Q: The target is the antitoxin subunit of a toxin-antitoxin system from unclassified Ignavibacteria, and the binder is a nanobody.

Target sequence: MSKEIIAEKIDLILESISIIHERMSKINSADQFVSSPFGIMLLDSIVIRLQIIGEQTKGIDKLDKLLLPKFPSVEWNKIMRLRDLISHHYEDIDYEDIDYEIVFQICKNELPRLTNELQKIKLELRDT

Starting nanobody: EVQLQASGGGLVQAGGSLRLSCAASGSVDQLDITAWYRQSPGKERELVAKSVLGAPRYADSVKGRFTISNDAAKNTVDLQMNSLKPEDTAVYYCNAAYLDYSPSGIRLINVWGQGTQVTVSS

Predicted structure:
């Protein structure tokens, strides 16, 4: 029951990572996010997907507080707090925009490890 | 409620190094955004380094010379400054922001520390 819901949430996260990866493949540097209207559209799409990832991660943690800590190579709290930072940013018109260089760095450096760990979690859920 | 105290400034020769430290105190789970700014007399305060959930960004003028980092044992946010130049002379300020979770909603709280003087002699 909870395992099935958690697996569905993992699939949503993996789908969002796949979309981010595809968007990231269209640029070679963070500056390309802001050098054209196309780059800006990519950035906006990626930010929405990061919010989905954070929201689904929070949902997994709510259903089973002991699961994600078993996989410490991903800093799960950072992912969840990123969603809250992004959400607050869009609600407060006086807050500076999220730094596109930081978005690029997070996507480049953190998402591959997240993919690997989520696939491990899916396998563990099937075997138990 | 979170308070920041910056330290580690001083006088140093060009080419030298300093480590600034920003100690956080108060009731907070973690600092989500940390930053160092600097201000020379008669100039605007400028960003030196910023960290969002551990992802760093630097001003072009300090890239490769400065490193922002955490010291979890001391609960500090540090700025390691290497290859210092006379133009790095300024008052350095630490800044932090954190998510405040309350029944009324989530707020981003922004706090500033006192300045610490860095002087680089030629």
């Amino acid at each position: 029951m909870s395992k099935e819901i958690i697996a569905e949430k993992i699939d949503l996260i993996l789908e969002s990572i796949s979309i981010i990866h595809e968007r990231m493949s269209k640029i070679n540097s963070a500056d390309q996010f802001v050098s054209s209207p196309f780059g800006i559209m990519l950035l906006d799409s990626i930010v929405i997907r990061l919010q989905i990832i954070g929201e689904q991660t929070k949902g997994i943690d709510k259903l089973d507080k002991l699961l994600l800590p078993k996989f410490p190579s991903v800093e799960w709290n950072k992912i969840m707090r990123l969603r809250d930072l992004i959400s607050h940013h869009y609600e407060d018109i006086d807050y500076e925009d999220i730094d596109y260089e930081i978005v690029f760095q997070i996507c480049k450096n953190e998402l591959p490890r997240l993919t690997n760990e989520l696939q491990k979690i899916k396998l563990e859920l099937r075997d138990t | 409620e979170v308070q920041l105290q910056a330290s580690g400034g001083g006088l140093v020769q060009a080419g030298g190094s300093l480590r600034l430290s920003c100690a956080a105190s108060g009731s907070v789970d973690q600092l989500d955004i940390t930053a160092w700014y600097r201000q020379s007399p008669g100039k605007e305060r400028e960003l030196v380094a910023k960290s969002v959930l551990g992802a760093p960004r630097y001003a072009d003028s300090v890239k490769g010379r400065f490193t922002i980092s955490n010291d979890a044992a001391k609960n500090t946010v540090d700025l390691q400054m290497n290859s210092l130049k006379p133009e790095d002379t300024a008052v350095y300020y630490c800044n932090a922001a954190y998510l405040d979770y309350s029944p009324s909603g989530i707020r981003l709280i922004n706090v500033w520390g006192q300045g610490t003087q860095v002087t680089v002699s030629s």

How does this design sit?

A: In the binder's CDR1, Gln30 touches target Asn77 and Arg81, and Asp32 forms a salt bridge with that arginine. In CDR2, Val52 rests on target Ile102, Leu53 lies against target Arg81, Leu82 and Leu85, and Arg57 pairs with target Asp99 and Glu101. CDR3 adds Leu99, Tyr101 and Leu108 around target Asp84, Leu85 and His88.

All structures and outcomes here are computed predictions, not measurements. Numbering runs sequentially along each chain, without an antibody scheme.

Q: The best design so far serves as the template. What happens in the first round, when binder Leu53 goes to Ile and Leu99 to Val?

A: Both leucines touch target Arg81 and Leu85, with Leu53 also reaching target Leu82 and Leu99 target Asp84. Predicted binding is much weaker, and no reliable pose emerges. Side chains that branch close to the backbone may fit this helix poorly, though neither change is tested alone.

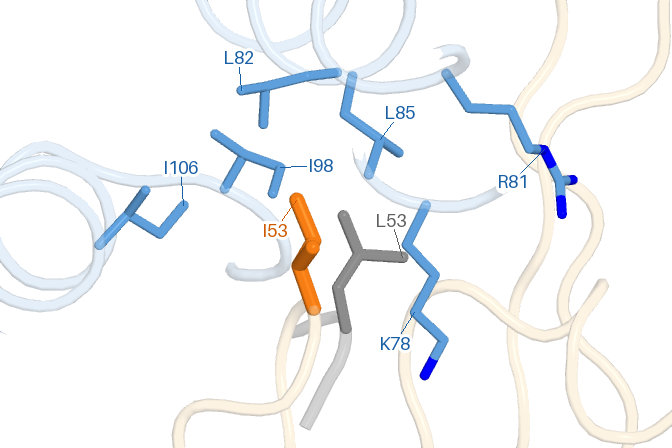
Binder Leu53 to Ile near target Arg81, Leu82 and Leu85, with the old side chain gray, the new one orange and target residues blue. Here and below, any dashes link polar atoms that lie close in one sampled model; a bond that most other predictions lack is treated as absent in the text.

Q: What about Gly54 to Leu with Leu108 to Ser?

A: Gly54 only grazes target Lys78, while Leu108 rests on target His88 and Tyr95. The modelled interaction gets far weaker, leaving the nanobody's placement uncertain. Leucine may crowd the CDR2 turn, or serine may be too small to replace the lost packing.

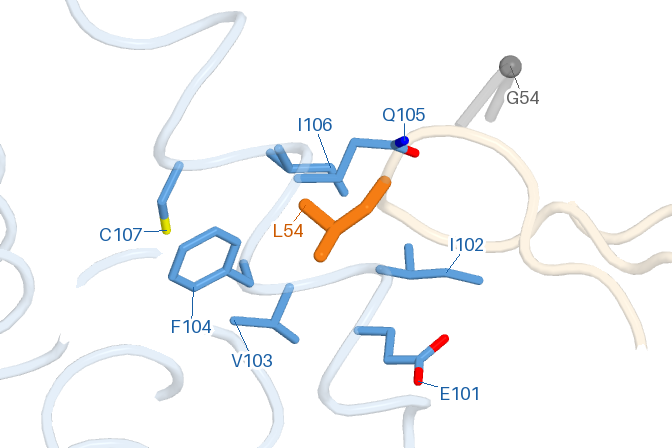
Gly54 to Leu, overlaid on the template's pose, near target Ile102, Gln105 and Ile106.

Q: And Ala55 to Trp with Leu108 to Arg?

A: Ala55 scarcely reaches target Ile102, Gln105 and Ile106, and Leu108 lies on target His88 and Tyr95. Predicted binding is improved, making this the template. Trp55 spreads over target Lys78, Gln105, Ile106 and Glu110, hydrogen bonding to the last. Arg108 pairs with target Asp97 and binder Lys50 with target Asp99, while binder Gln30 loses its contacts. The large ring plausibly fills space that alanine leaves empty, but the salt bridges may contribute too.

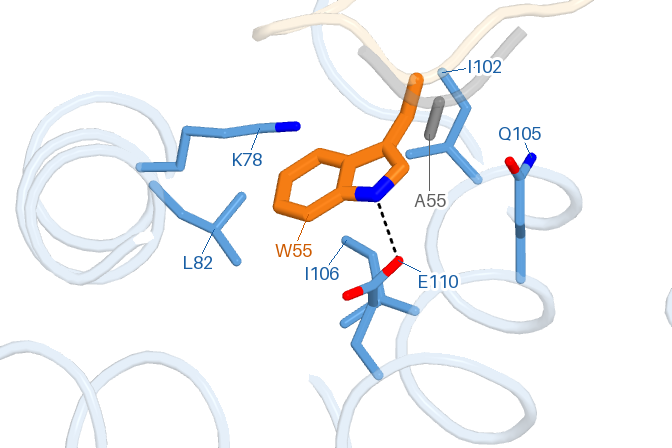
Ala55 to Trp among target Lys78, Gln105, Ile106 and Glu110.

Q: How do Val28 to Ile and Ile109 to Val fare?

A: Neither old residue has a lasting contact with the target. Predicted binding is essentially unchanged, and the template stays. The replacements make no lasting contact either, which probably explains why these mild swaps matter so little.

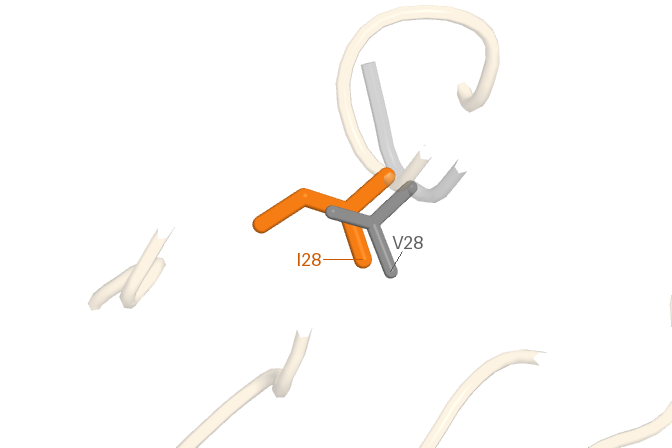
Val28 to Ile, with no target residue near enough to draw.

Q: What comes of Lys50 to Arg, Leu99 to Asp, Arg107 to Lys and Arg108 to Leu?

A: Lys50 bonds to the target's Glu96 backbone and Asp99, and Leu99 covers target Asp84, Leu85 and His88. Arg107 brushes target His88, and Arg108 pairs with target Asp97. Predicted binding is sharply reduced, with no dependable pose. Putting an acid beside target Asp84 and removing the partner of target Asp97 are both plausible causes.

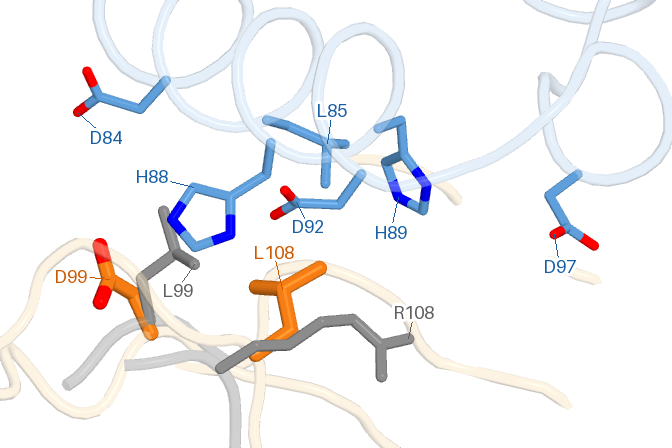
Arg108 to Leu and Leu99 to Asp near target Asp84, Leu85, His88 and Asp97.

Q: Suppose Ile33 goes to Thr, Lys50 to Ala, Leu53 to Trp and Pro56 to Ala?

A: Ile33 touches target Asp97, Lys50 holds target Glu96 and Asp99, and Leu53 nestles against target Arg81, Leu82 and Leu85. The backbone of Pro56 bonds to target Gln105. The modelled interaction gets much weaker, and the binder cannot be placed with confidence. Tryptophan may be too bulky for the leucine's site, and alanine cannot keep the lysine's salt bridge.

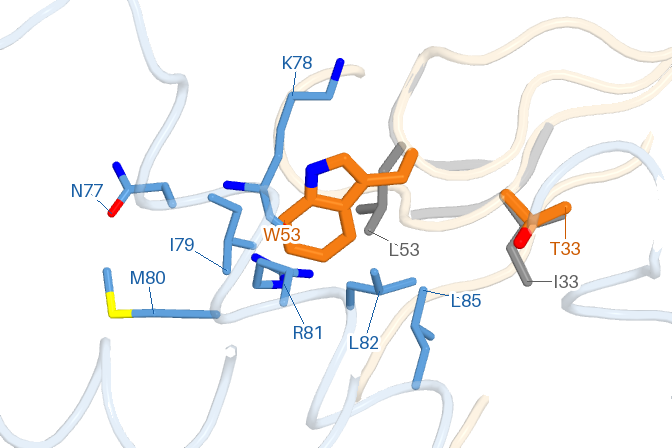
Leu53 to Trp and Ile33 to Thr, overlaid on the template's pose, near target Lys78, Arg81, Leu82 and Leu85.

Q: What about Asp32 to Trp, Pro56 to Thr, Tyr101 to Asp and Arg108 to Leu?

A: In that order, the old residues make polar contacts with target Arg81, Gln105, Asp84 and Asp97. Predicted binding is weaker. Trp32 lies on target Arg81 and Asp84, Thr56 keeps the backbone bond, Asp101 loses touch, and Leu108 meets target His89. Binder Lys50 also stops pairing with target Asp99. The new packing probably fails to repay the lost salt bridges and tyrosine contact.

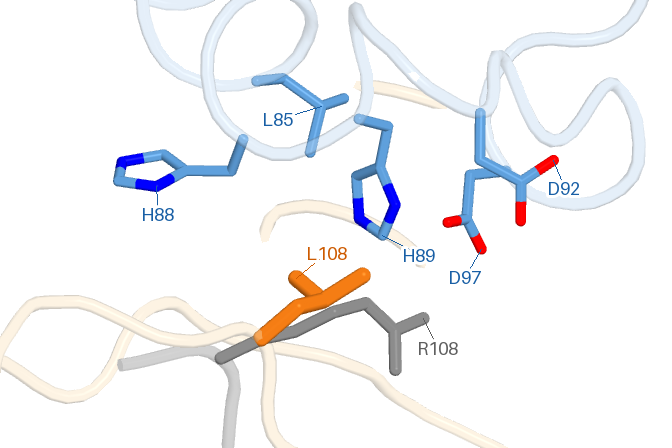
Arg108 to Leu near target His88, His89 and Asp97.

Q: And a round with Val28 to Ile, Pro56 to Ile, Ala97 to Lys and Arg108 to Leu?

A: Val28 and Ala97 have no stable target contact, Pro56 bonds to target Gln105, and Arg108 pairs with target Asp97. The modelled interaction gets stronger, and all four changes enter the template. Binder Lys97 now forms the salt bridge to target Asp97, which Leu108 only skims. Ile56 keeps the backbone bond, Ile28 stays clear, and binder Trp55 gains target Ile102. Lysine taking over the pairing may be why Arg108 can be spared here.

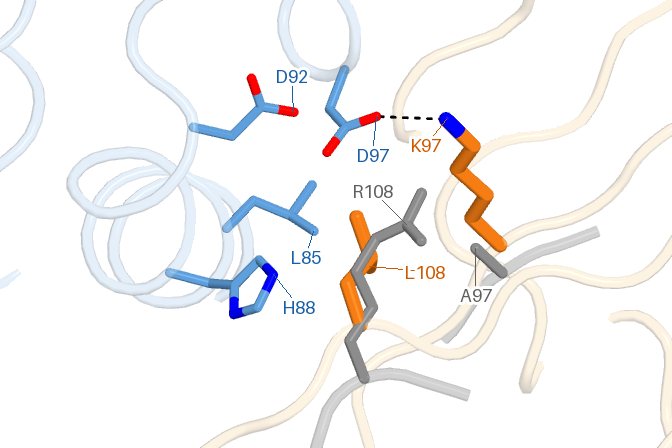
Arg108 to Leu and Ala97 to Lys near target Leu85, His88 and Asp97.

Q: What do Leu53 to Ala and Leu108 to Thr do?

A: Leu53 sits against target Arg81, Leu82 and Leu85, with a backbone bond to target Lys78. Leu108 lightly touches target Leu85 and Asp97. Predicted binding is greatly reduced. Ala53 hardly reaches target Lys78 and Leu85, and Thr108 has no consistent contact. Emptying the hydrophobic site at position 53 is the likelier cause, since Leu108 has little contact to lose.

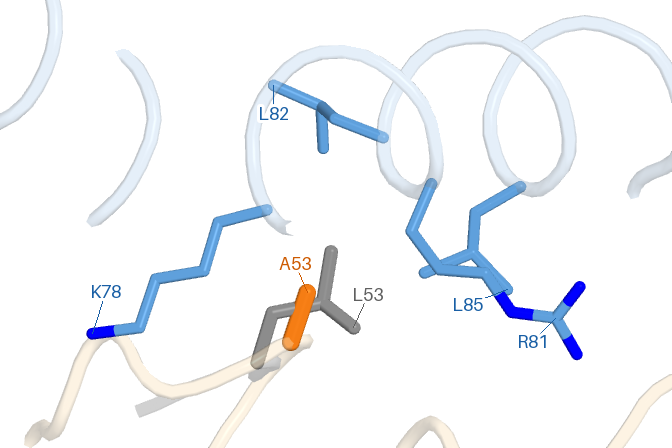
Leu53 to Ala beside target Lys78, Arg81, Leu82 and Leu85.

Q: How about Ile56 to Thr with Leu108 to Glu?

A: Ile56 has the backbone bond to target Gln105, and Leu108 skims target Leu85 and Asp97. The modelled interaction gets weaker. Thr56 loses that bond, while Glu108 touches target His88 and hydrogen bonds to target His89 but sits near target Asp97. Repulsion between the acids may be to blame. The lost bond could matter too, although threonine keeps it in an earlier round.

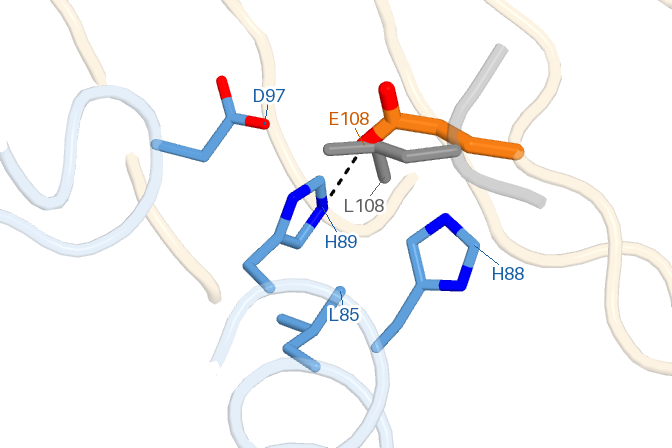
Leu108 to Glu near target His88, His89 and Asp97.

Q: What follows from Asp32 to Trp, Lys50 to His, Trp55 to Tyr and Tyr101 to Asp?

A: Asp32 and Lys50 pair with target Arg81 and Asp99 respectively. Trp55 covers target Lys78, Ile102, Ile106 and Glu110, and Tyr101 bonds to target Asp84. Predicted binding is far weaker, and the nanobody shifts. Trp32 meets target Lys78 and Leu85, His50 grazes target Glu101, Tyr55 moves to target Asn109, and Asp101 pairs with target Arg81. Losing several anchors together probably unseats the original arrangement.

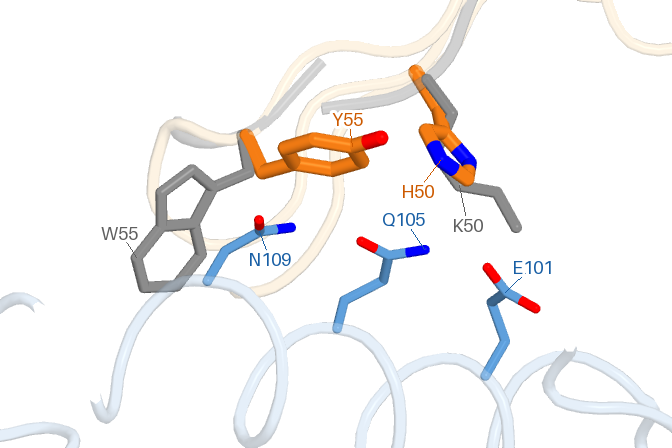
Trp55 to Tyr and Lys50 to His, with the old binder overlaid on the new pose, near target Glu101, Gln105 and Asn109.

Q: And Val52 to Ala, Arg57 to Asp, Tyr101 to Phe and Leu108 to Tyr?

A: Val52 rests on target Ile102, Arg57 pairs with target Asp99 and Glu101, Tyr101 bonds to target Asp84, and Leu108 brushes target Leu85 and Asp97. The modelled interaction gets much weaker, with no trustworthy pose. Asp57 would face two target acids and phenylalanine lacks tyrosine's hydroxyl, so either could contribute.

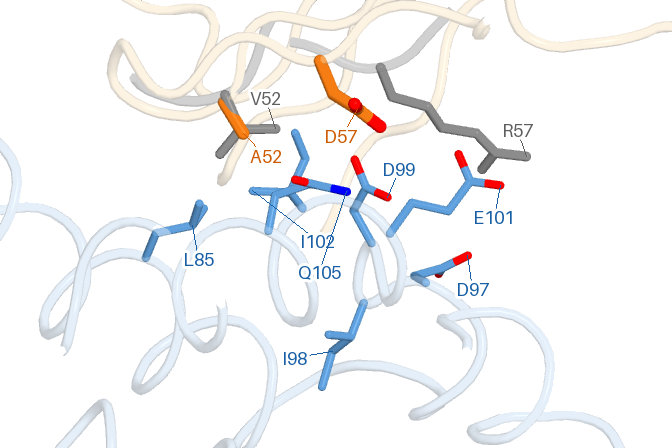
Arg57 to Asp and Val52 to Ala near target Asp99, Glu101 and Ile102.

Q: What about Arg57 to Leu with Arg107 to Phe?

A: Arg57 lies along target Asp99, Glu101 and Ile102, forming salt bridges with both acids, while Arg107 has no persistent contact. Predicted binding is stronger, and this becomes the template. Leu57 covers the same residues without the bridges, and Phe107 just reaches target His88. Binder Lys50 settles against target Asp99 but loses its bond to target Glu96. Leucine may fit more snugly, though the contacts do not clearly explain the gain.

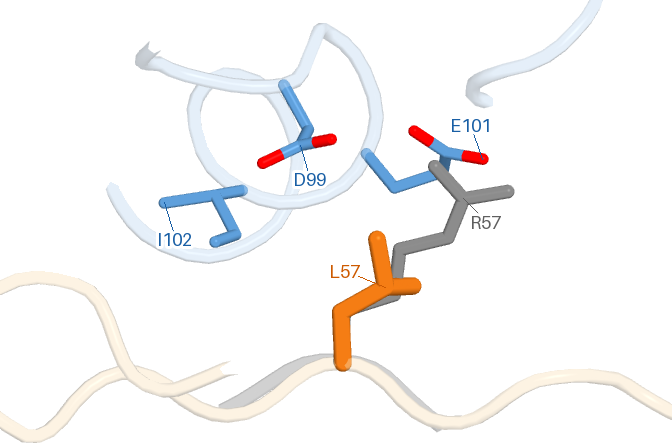
Arg57 to Leu beside target Asp99, Glu101 and Ile102.

Q: How do Trp55 to Leu, Leu57 to Arg, Lys97 to Ala and Phe107 to Arg fare?

A: Trp55 spans target Lys78, Leu82, Ile102, Gln105, Ile106 and Glu110. Leu57 covers target Asp99, Glu101 and Ile102, Lys97 pairs with target Asp97, and Phe107 grazes target His88. Predicted binding is reduced. Leu55 gives up target Lys78, Leu82 and the hydrogen bond to Glu110, and Ala97 loses contact. Arg57 regains its salt bridges, and Arg107 stays marginal. The losses at positions 55 and 97 probably contribute.

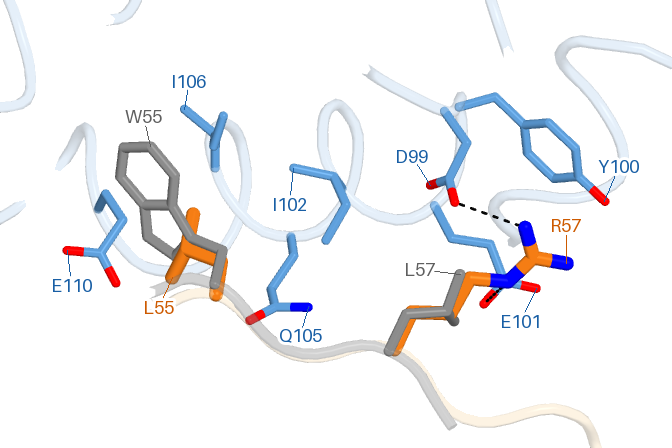
Trp55 to Leu and Leu57 to Arg near target Asp99, Glu101, Ile102, Ile106 and Glu110.

Q: And Trp55 to Val with Leu57 to Lys?

A: Trp55 stretches from target Lys78 and Leu82 across to Glu110, and Leu57 lies on target Asp99, Glu101 and Ile102. The modelled interaction gets weaker. Val55 keeps only target Ile102, Gln105 and Ile106, while Lys57 pairs with target Asp99 and Glu101. Those salt bridges apparently cannot make up for the missing ring.

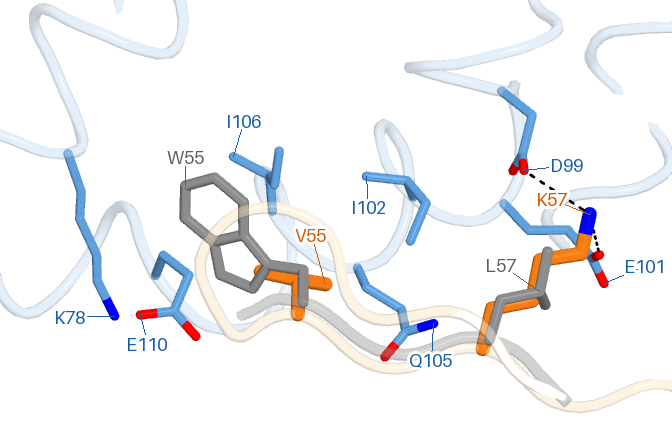
Trp55 to Val and Leu57 to Lys near target Lys78, Asp99, Glu101, Ile106 and Glu110.

Q: Which design is best overall?

A: It is the template from the round with Arg57 to Leu, which has a confidently modelled interface and far stronger predicted binding than the start. It carries Val28 to Ile, Ala55 to Trp, Pro56 to Ile, Arg57 to Leu, Ala97 to Lys and Arg107 to Phe, with Leu108 restored.

Final nanobody: EVQLQASGGGLVQAGGSLRLSCAASGSIDQLDITAWYRQSPGKERELVAKSVLGWILYADSVKGRFTISNDAAKNTVDLQMNSLKPEDTAVYYCNAKYLDYSPSGIFLINVWGQGTQVTVSS

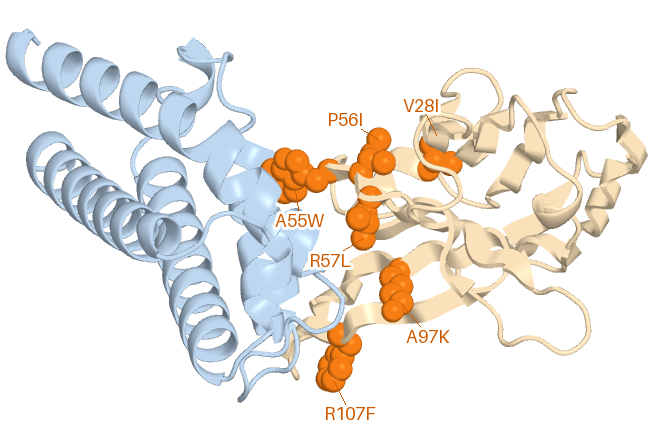
The whole final complex, with the target pale blue, the binder pale orange and side chains that differ from the start as orange spheres.

Q: What does this target want from a binder?

A: The predictions favor a hydrophobic CDR2: Leu53 against target Leu82 and Leu85, the broad Trp55 ring reaching from target Lys78 to Glu110, and Val52 and Leu57 on target Ile102. Around it they favor complementary polar groups, with binder Lys50 at target Asp99, binder Lys97 at target Asp97, binder Asp32 at target Arg81 and binder Tyr101 at target Asp84. Binder Leu99 adds packing on target Leu85.

They disfavor designs that reshape Leu53, shrink Trp55, leave target Asp97 without a positive partner, or put acids at binder positions 57, 99, 101 or 108, near the target's own acids. Every round combines changes, so each single-residue preference remains an inference.